Q: The target has a methionine at the very start of its chain, a flexible, greasy residue on a loop. What is this protein, and how does the binder meet it? Here are the sequences.

Target: MFTIDQHSRQPIYEQLKEQIIRYVSLGVLQPQDRMPSVRILARELGINPNTVVKTYQELEDEGILVTEPKKGFFVSDQNVHSILYQRQKEEFRKAVIRCQEIGISEDDAQKIVREVYEGKQG

Starting binder: SNKKIVKLMALIMQALESLLPRVGKEGEKIAIALMRMVFLLTFNRENRVAKLRKIIDEYEKHFGGVDEEARKALERLRALLKEVEAEES

Co-folded model of the target and the binder:
Amino acid sequence: MFTIDQHSRQPIYEQLKEQIIRYVSLGVLQPQDRMPSVRILARELGINPNTVVKTYQELEDEGILVTEPKKGFFVSDQNVHSILYQRQKEEFRKAVIRCQEIGISEDDAQKIVREVYEGKQG
Amino acid sequence: SNKKIVKLMALIMQALESLLPRVGKEGEKIAIALMRMVFLLTFNRENRVAKLRKIIDEYEKHFGGVDEEARKALERLRALLKEVEAEES
């Protein structure tokens, strides 16, 4: 379910964080689901428990997870999908800025967006 | 827990190989449902029999009559549910 590439330049906690966000966005993880305990997930992935703690804490700081004392981490309530929607819009903005920096024109950017949406709808 | 992951991955691979090419844009919904079953089997024990049954019933409703491979996948999923149910009794 979760995969870690120890040879990637991306830190392990970011890899795990992105996968959790993706699973919540897709509905694999649903609001109020209990997340695996830090110990269990760290053992399953063969990684340091502190890396899982960091991942869960950052997701909590962003409102995607919540902590219940003595019960662990849970996926946030119904607002989590709104939070993830706004997060995705901001990531798109950042990607467009990077395209602009290397000289992709507005016309070409719009054409790409149109082609992607037409392909996903076809 | 690792044994359940391996078993469930095998079931998911069977279902994906048999169904995704044939169901078009419903294929994403199938993949999501199967990945949720992986999560429930591996990490979330609370009411998982009921949650798994609901997912399998939705699978049957939408895909149980598609072809022989879909039917075989459904039978395997229901057999898995019986195993999970027996473990929790």
């Amino acid at each position: 379910m979760f995969t870690i590439d120890q040879h990637s330049r991306q830190p392990i906690y970011e890899q795990l964080k992105e996968q959790i966000i993706r699973y919540v966005s897709l509905g694999v993880l649903q609001p109020q689901d209990r997340m695996p305990s830090v110990r269990i997930l760290a053992r399953e992935l063969g990684i340091n428990p502190n890396t899982v703690v960091k991942t869960y804490q950052e997701l909590e700081d962003e409102g995607i997870l919540v902590t219940e004392p003595k019960k662990g981490f849970f996926v946030s309530d119904q607002n989590v999908h709104s939070i993830l929607y706004q997060r995705q819009k901001e990531e798109f903005r950042k990607a467009v800025i990077r395209c602009q920096e290397i000289g992709i024109s507005e016309d070409d950017a719009q054409k790409i967006v149109r082609e992607v949406y037409e392909g996903k709808q076809g | 827990s690792n044994k359940k992951i391996v078993k469930l991955m095998a079931l998911i691979m069977q279902a994906l190989e048999s169904l995704l090419p044939r169901v078009g844009k419903e294929g994403e919904k199938i993949a999501i449902a199967l990945m949720r079953m992986v999560f429930l089997l591996t990490f979330n024990r609370e009411n998982r029999v009921a949650k798994l049954r609901k997912i399998i019933d939705e699978y049957e409703k939408h895909f149980g009559g598609v072809d022989e491979e879909a039917r075989k996948a459904l039978e395997r999923l229901r057999a898995l549910l019986k195993e999970v149910e027996a473990e929790e009794s």

A: It is a GntR family transcriptional regulator from Holdemania, possibly just one domain. The binder is an 89-residue minibinder whose second helix lies against that methionine, Met1, and the target's Tyr23, Val28, Leu29 and Pro36, with Asp33 nearby. Every structure and outcome here is a model's prediction, untested by experiment.

Q: Is a variant with serine 1 to arginine and arginine 36 to threonine predicted to bind worse?

A: Yes, far worse, with no reliable pose. The binder's Ser1 has no stable contact, but its Arg36 hydrogen-bonds to the target's Gln30 and Val28 backbone and pairs with Asp33. Losing that long, charged side chain is the likelier cause, though the substitutions come together.

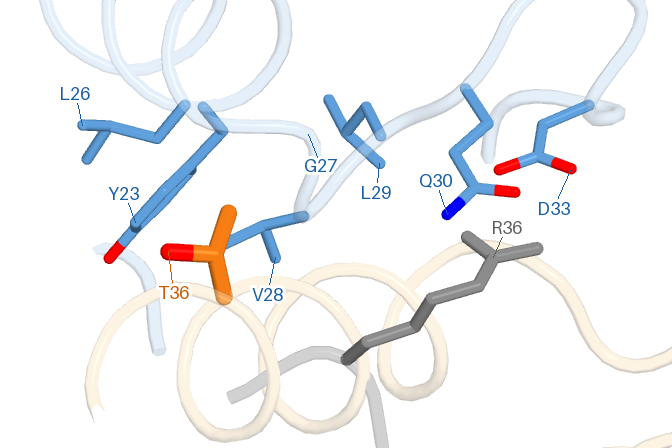
Arginine 36 to threonine, overlaid on the earlier pose near Val28, Gln30 and Asp33, with the old side chain gray, the new one orange and target residues blue. Dashes in these pictures mark polar contacts in a single prediction; the text follows the consensus of the predictions, so the two can differ.

Q: Assess whether phenylalanine 39 to aspartate is likely to gain or lose affinity.

A: Likely to lose a great deal, and no convincing complex forms. The ring rests on the target's Met1, Leu29, Asp33 and Pro36. Aspartate probably fails by putting a charge on a mostly oily patch, beside another acid.

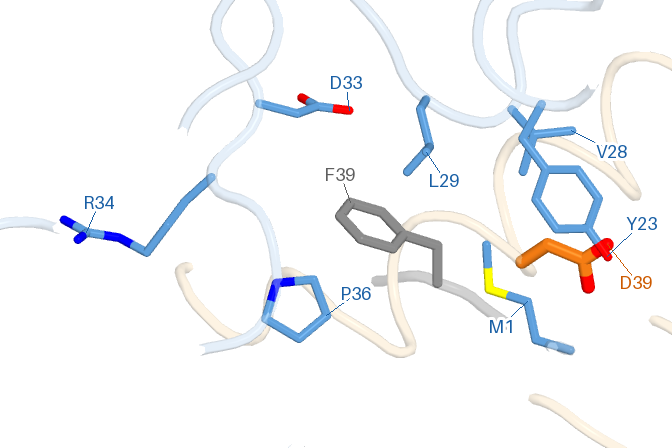
Phenylalanine 39 to aspartate, overlaid on the earlier pose near the target's Met1, Leu29, Asp33 and Pro36.

Q: What would you anticipate from methionine 35 to glutamate?

A: A predicted improvement, making this the baseline. Methionine touches the target's Met1, Tyr23 and Val28, while glutamate keeps only Val28. The pose shifts, however: in the first helix, Val6 reaches the target's Glu44 and Met13 meets Met1 and Tyr23, while the binder's Phe43 leaves Met1, Phe2 and Ile40. The gain may come from this repositioning.

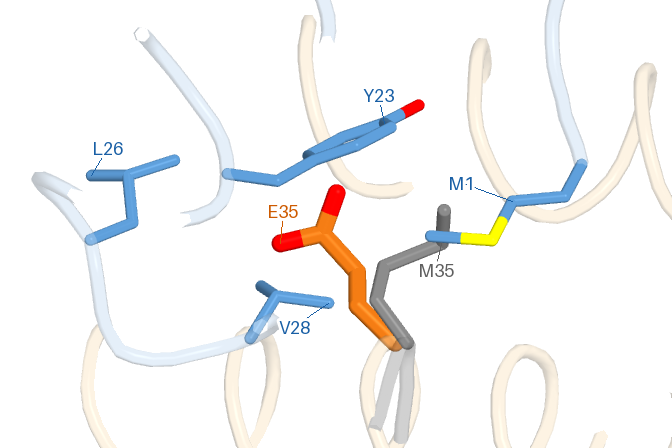
Methionine 35 to glutamate, with the target's Met1, Tyr23 and Val28.

Q: Are glutamate 35 to asparagine and phenylalanine 39 to tyrosine together expected to weaken binding?

A: No, it stays about equal, and the baseline stands. Asn35 still touches the target's Val28. Tyr39 keeps Leu29 and hydrogen-bonds to the Arg34 backbone, but gives up Met1 and Asp33. Gains and losses may cancel.

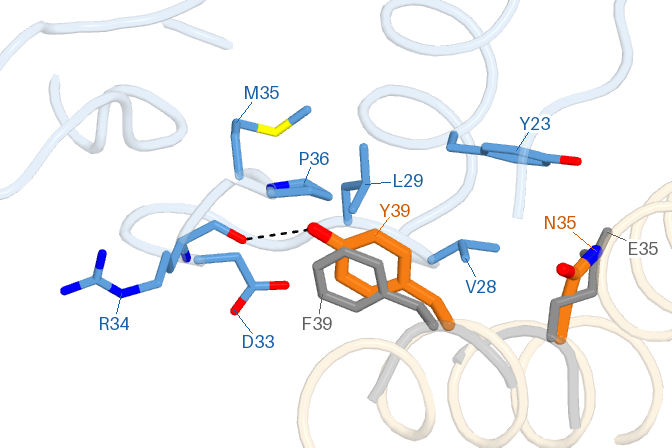
Phenylalanine 39 to tyrosine and glutamate 35 to asparagine, with the target's Val28, Leu29 and Arg34.

Q: Is affinity likely to rise or fall with methionine 9 to leucine and phenylalanine 39 to glutamate?

A: Likely to fall sharply, leaving no dependable pose. The binder's Met9 only grazes the target's Met1, whereas Phe39 covers Met1, Leu29 and Asp33. The earlier aspartate result points to the acid at 39, without clearing the leucine.

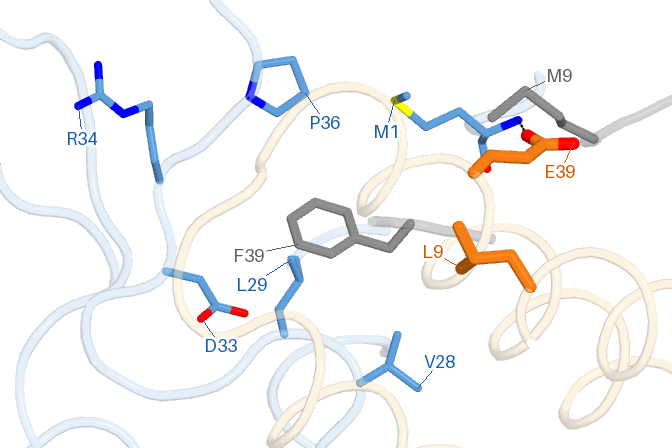
Phenylalanine 39 to glutamate and methionine 9 to leucine, with the target's Met1, Leu29 and Asp33.

Q: What would you expect from phenylalanine 39 to tyrosine with phenylalanine 43 to asparagine?

A: A predicted decline. Tyr39 keeps the ring's contacts and adds a hydrogen bond to the target's Arg34 backbone. Asn43 bonds to that backbone too, but loses the old ring's packing against the target's Arg34, Met35 and Pro36. Since tyrosine appears tolerated in the earlier pair, that lost packing is the main suspect.

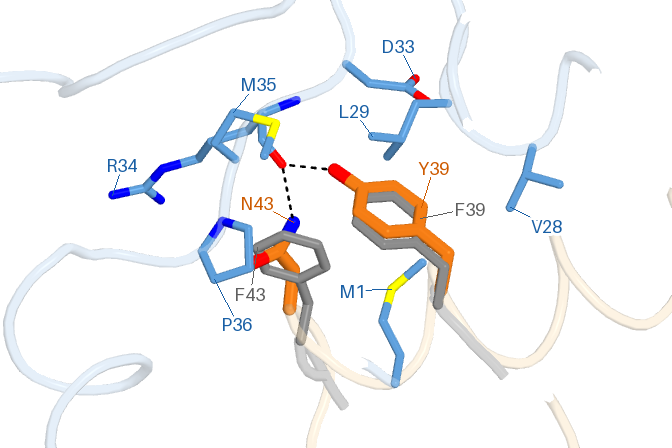
Phenylalanine 39 to tyrosine and phenylalanine 43 to asparagine, with the target's Leu29, Arg34, Met35 and Pro36.

Q: Does arginine 36 to aspartate make predicted binding worse?

A: Yes, much worse, with no credible placement. Aspartate is probably too short to replace the hydrogen bonds to the target's Val28 and Gln30, and it offers Asp33 a like charge in place of a salt bridge.

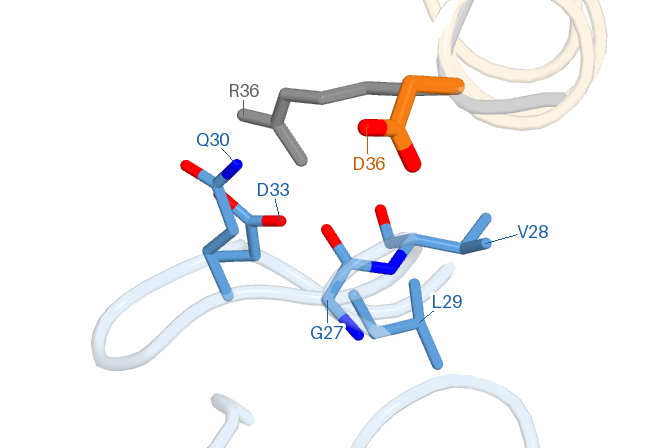
Arginine 36 to aspartate, overlaid on the earlier pose near the target's Val28, Gln30 and Asp33.

Q: Assess glutamate 17 to isoleucine with phenylalanine 43 to arginine.

A: Likely to lose affinity. Ile17 trades a salt bridge with the target's Arg22 for contact with Tyr23. The binder's new Arg43 pairs with Asp33 but abandons the packing around Pro36. Either trade could be responsible.

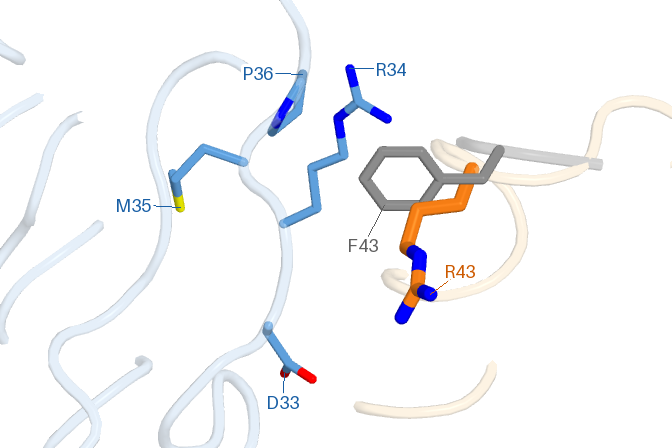
Phenylalanine 43 to arginine, with the target's Asp33, Arg34, Met35 and Pro36.

Q: If you tried alanine 10 to glutamine, what would you anticipate?

A: An improvement in modelled binding, and it joins Glu35 in the baseline. Alanine hardly reaches the target's first three residues. Glutamine is long enough to hydrogen-bond to the Phe2 backbone, plausibly steadying that chain end. The binder's Met9 also settles on Met1, and Ile32 and Arg36 on Val28, though Phe39 leaves Met1.

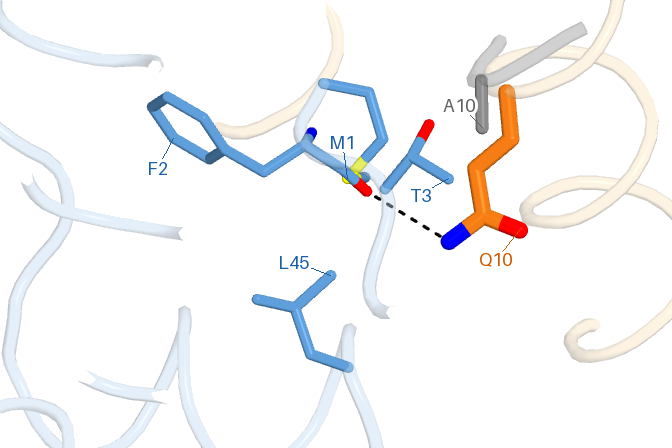
Alanine 10 to glutamine, with the target's Met1, Phe2 and Thr3.

Q: Is the arginine 48 to glutamate variant predicted to bind worse?

A: Yes, far worse. Arg48, on the third helix, forms a salt bridge with the target's Glu44, and glutamate finds no lasting partner. The pose moves: Glu35 gains Met1 and Tyr23, but Met9 and Met13 lose Met1, and Gln10 loses its backbone bond. The charge pair seems to help hold the binder in register.

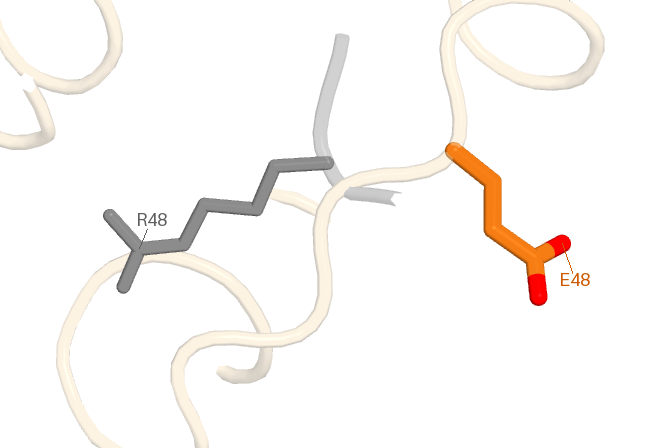
Arginine 48 to glutamate, with the old binder overlaid on the new pose and no target residue near enough to draw.

Q: Is methionine 13 to phenylalanine likely to gain or lose affinity?

A: Likely to lose heavily. The ring keeps the target's Met1 and Tyr23 and adds Val28, while the binder's Leu20 loses Leu26 and Arg36 stops packing against Val28. A rigid ring may fit less well than a pliable chain, but the contacts hardly explain so large a drop.

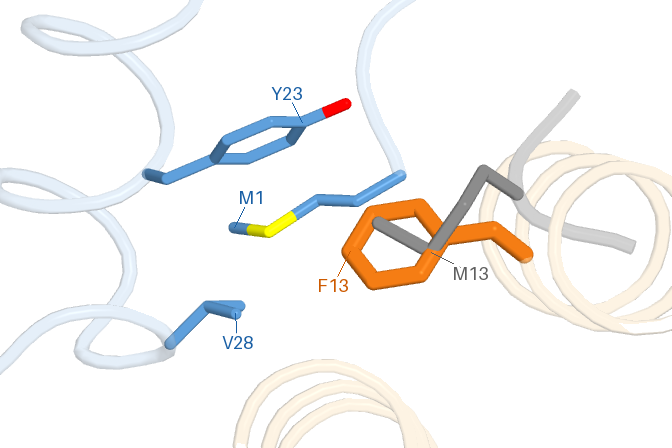
Methionine 13 to phenylalanine, with the target's Met1, Tyr23 and Val28.

Q: What would you expect from glutamate 35 to methionine with threonine 42 to isoleucine?

A: A predicted improvement, and both enter the baseline. The binder's restored Met35 touches Tyr23 as well as Val28. Ile42 keeps threonine's contact with Pro36 and adds the target's Met1. Fuller nonpolar coverage is a plausible reason, but neither substitution can take sole credit, especially as glutamate outdoes methionine in the earlier setting.

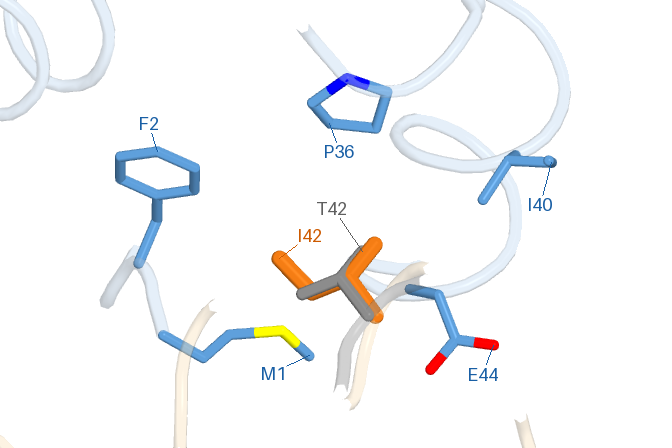
Threonine 42 to isoleucine, with the target's Met1, Phe2 and Pro36.

Q: Is arginine 36 to lysine expected to bind worse?

A: No, about equally, so arginine stays. Lysine loses the target's Gln30 and the Val28 backbone bond, yet still lies against Val28 and pairs with Asp33. Set beside threonine and aspartate, this suggests that reach and positive charge matter most.

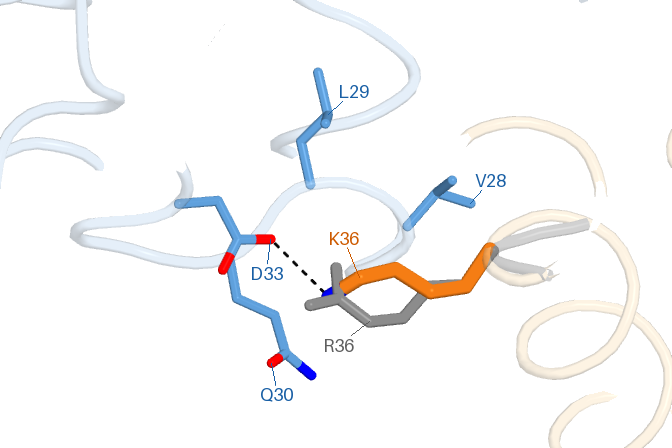
Arginine 36 to lysine, with the target's Val28, Gln30 and Asp33.

Q: Assess glutamine 10 to leucine with arginine 45 to lysine.

A: Likely to lose affinity. Leu10 touches the target's Met1 and Thr3 but cannot hydrogen-bond to Phe2. Lys45 loses the salt bridge to Glu44 while remaining near the target's like-charged Arg43. The binder's Val6 and Met9 also slip off Met1. Both substitutions remove a polar link, so either may contribute.

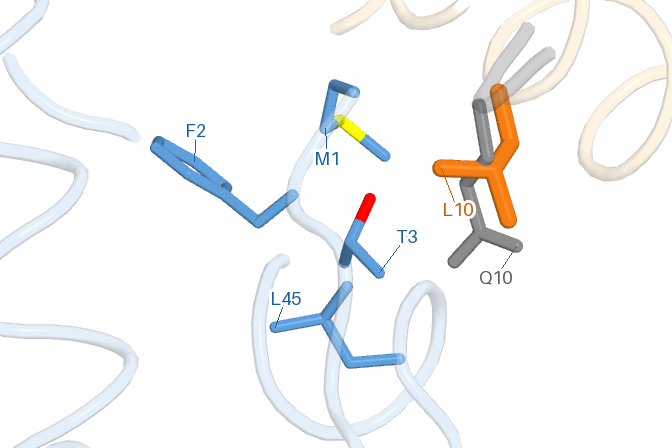
Glutamine 10 to leucine, with the target's Met1, Phe2 and Thr3.

Q: What would you anticipate from phenylalanine 43 to isoleucine?

A: Essentially no predicted change, and phenylalanine stays. Isoleucine lets go of the target's Arg34 and Met35 but holds Pro36. Asparagine and arginine both lose that proline, so nonpolar contact with it may be what counts.

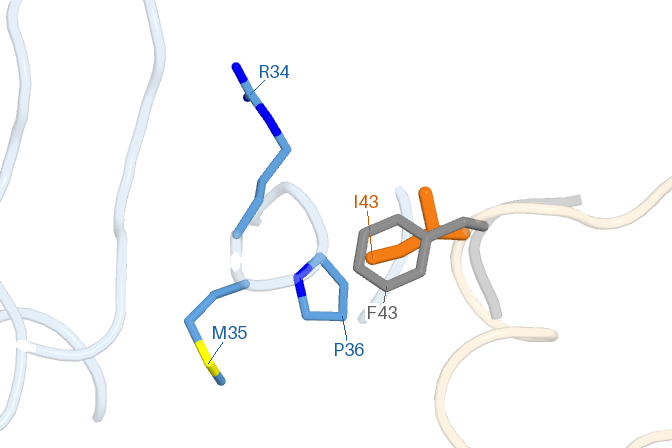
Phenylalanine 43 to isoleucine, with the target's Arg34, Met35 and Pro36.

Q: Does methionine 9 to isoleucine worsen predicted binding?

A: Yes. Both side chains touch the target's Met1, but the binder's Val6 loses Met1, Gln14 loses its hydrogen bond to Thr3, and Glu17 stops packing against Arg22 while gaining a bond to Tyr23. The branched side chain perhaps unsettles how the first helix sits.

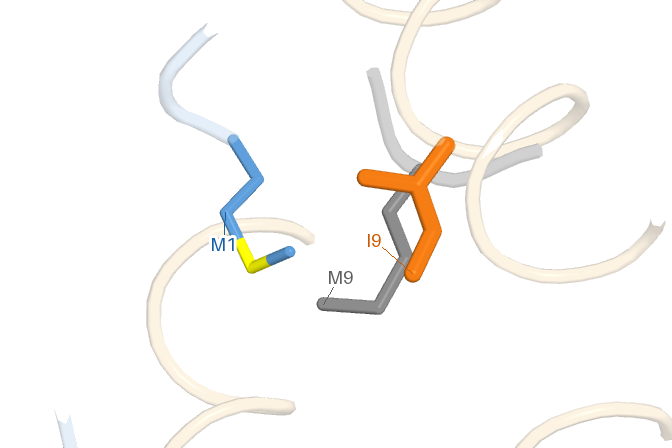
Methionine 9 to isoleucine, with the target's Met1.

Q: Is phenylalanine 39 to methionine likely to gain or lose affinity?

A: Likely neither, so the baseline holds. The ring touches the target's Phe2, Leu29 and Pro36, while methionine touches Met1, Phe2 and Tyr23. A large, uncharged side chain appears to be enough.

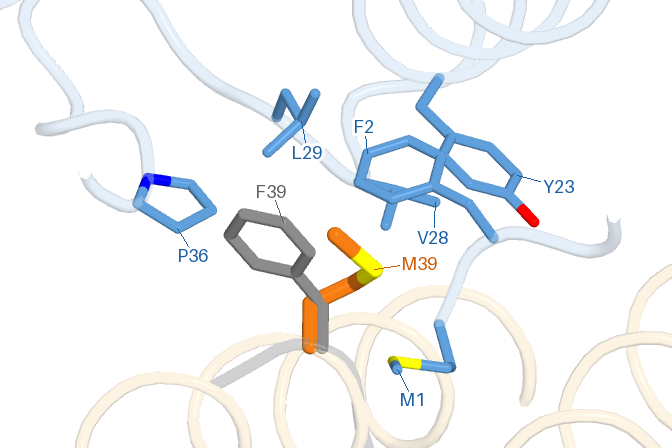
Phenylalanine 39 to methionine, with the target's Met1, Phe2, Tyr23, Leu29 and Pro36.

Q: Which design comes out best overall?

A: The one with alanine 10 to glutamine and threonine 42 to isoleucine, position 35 having returned to methionine. It is predicted to bind far better than the start, with a confidently modelled interface.

Final binder: SNKKIVKLMQLIMQALESLLPRVGKEGEKIAIALMRMVFLLIFNRENRVAKLRKIIDEYEKHFGGVDEEARKALERLRALLKEVEAEES

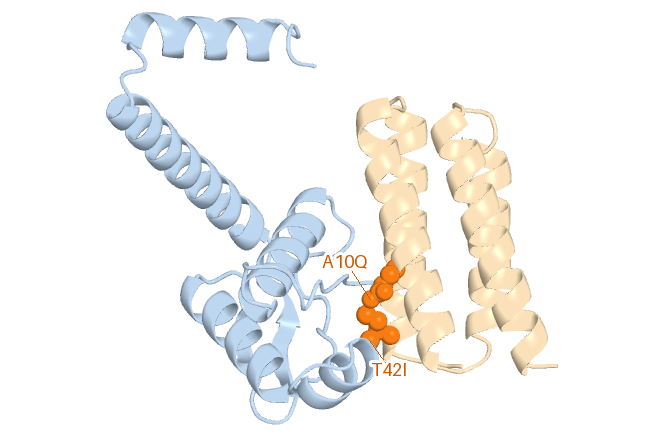
The whole final complex, with the target pale blue, the binder pale orange and side chains that differ from the start as orange spheres.

Q: What does this target want from a binder?

A: The predictions favor nonpolar cover for the target's Met1, Tyr23, Val28 and Pro36. On the binder, that means flexible methionines at 9 and 13, a large uncharged residue at 39, a hydrophobic one at 43, and Ile42 together with Met35, although 35 also accepts polar residues.

Around that patch, they favor glutamine at 10 for the target's Phe2 backbone, arginine or lysine at 36 for Asp33, and arginine at 48 for Glu44. The salt bridges from the binder's Glu17 and Arg45 may also be worth keeping, though neither is changed alone.

They disfavor acids at 36, 39 and 48, phenylalanine at 13, isoleucine at 9, and probably polar residues at 43.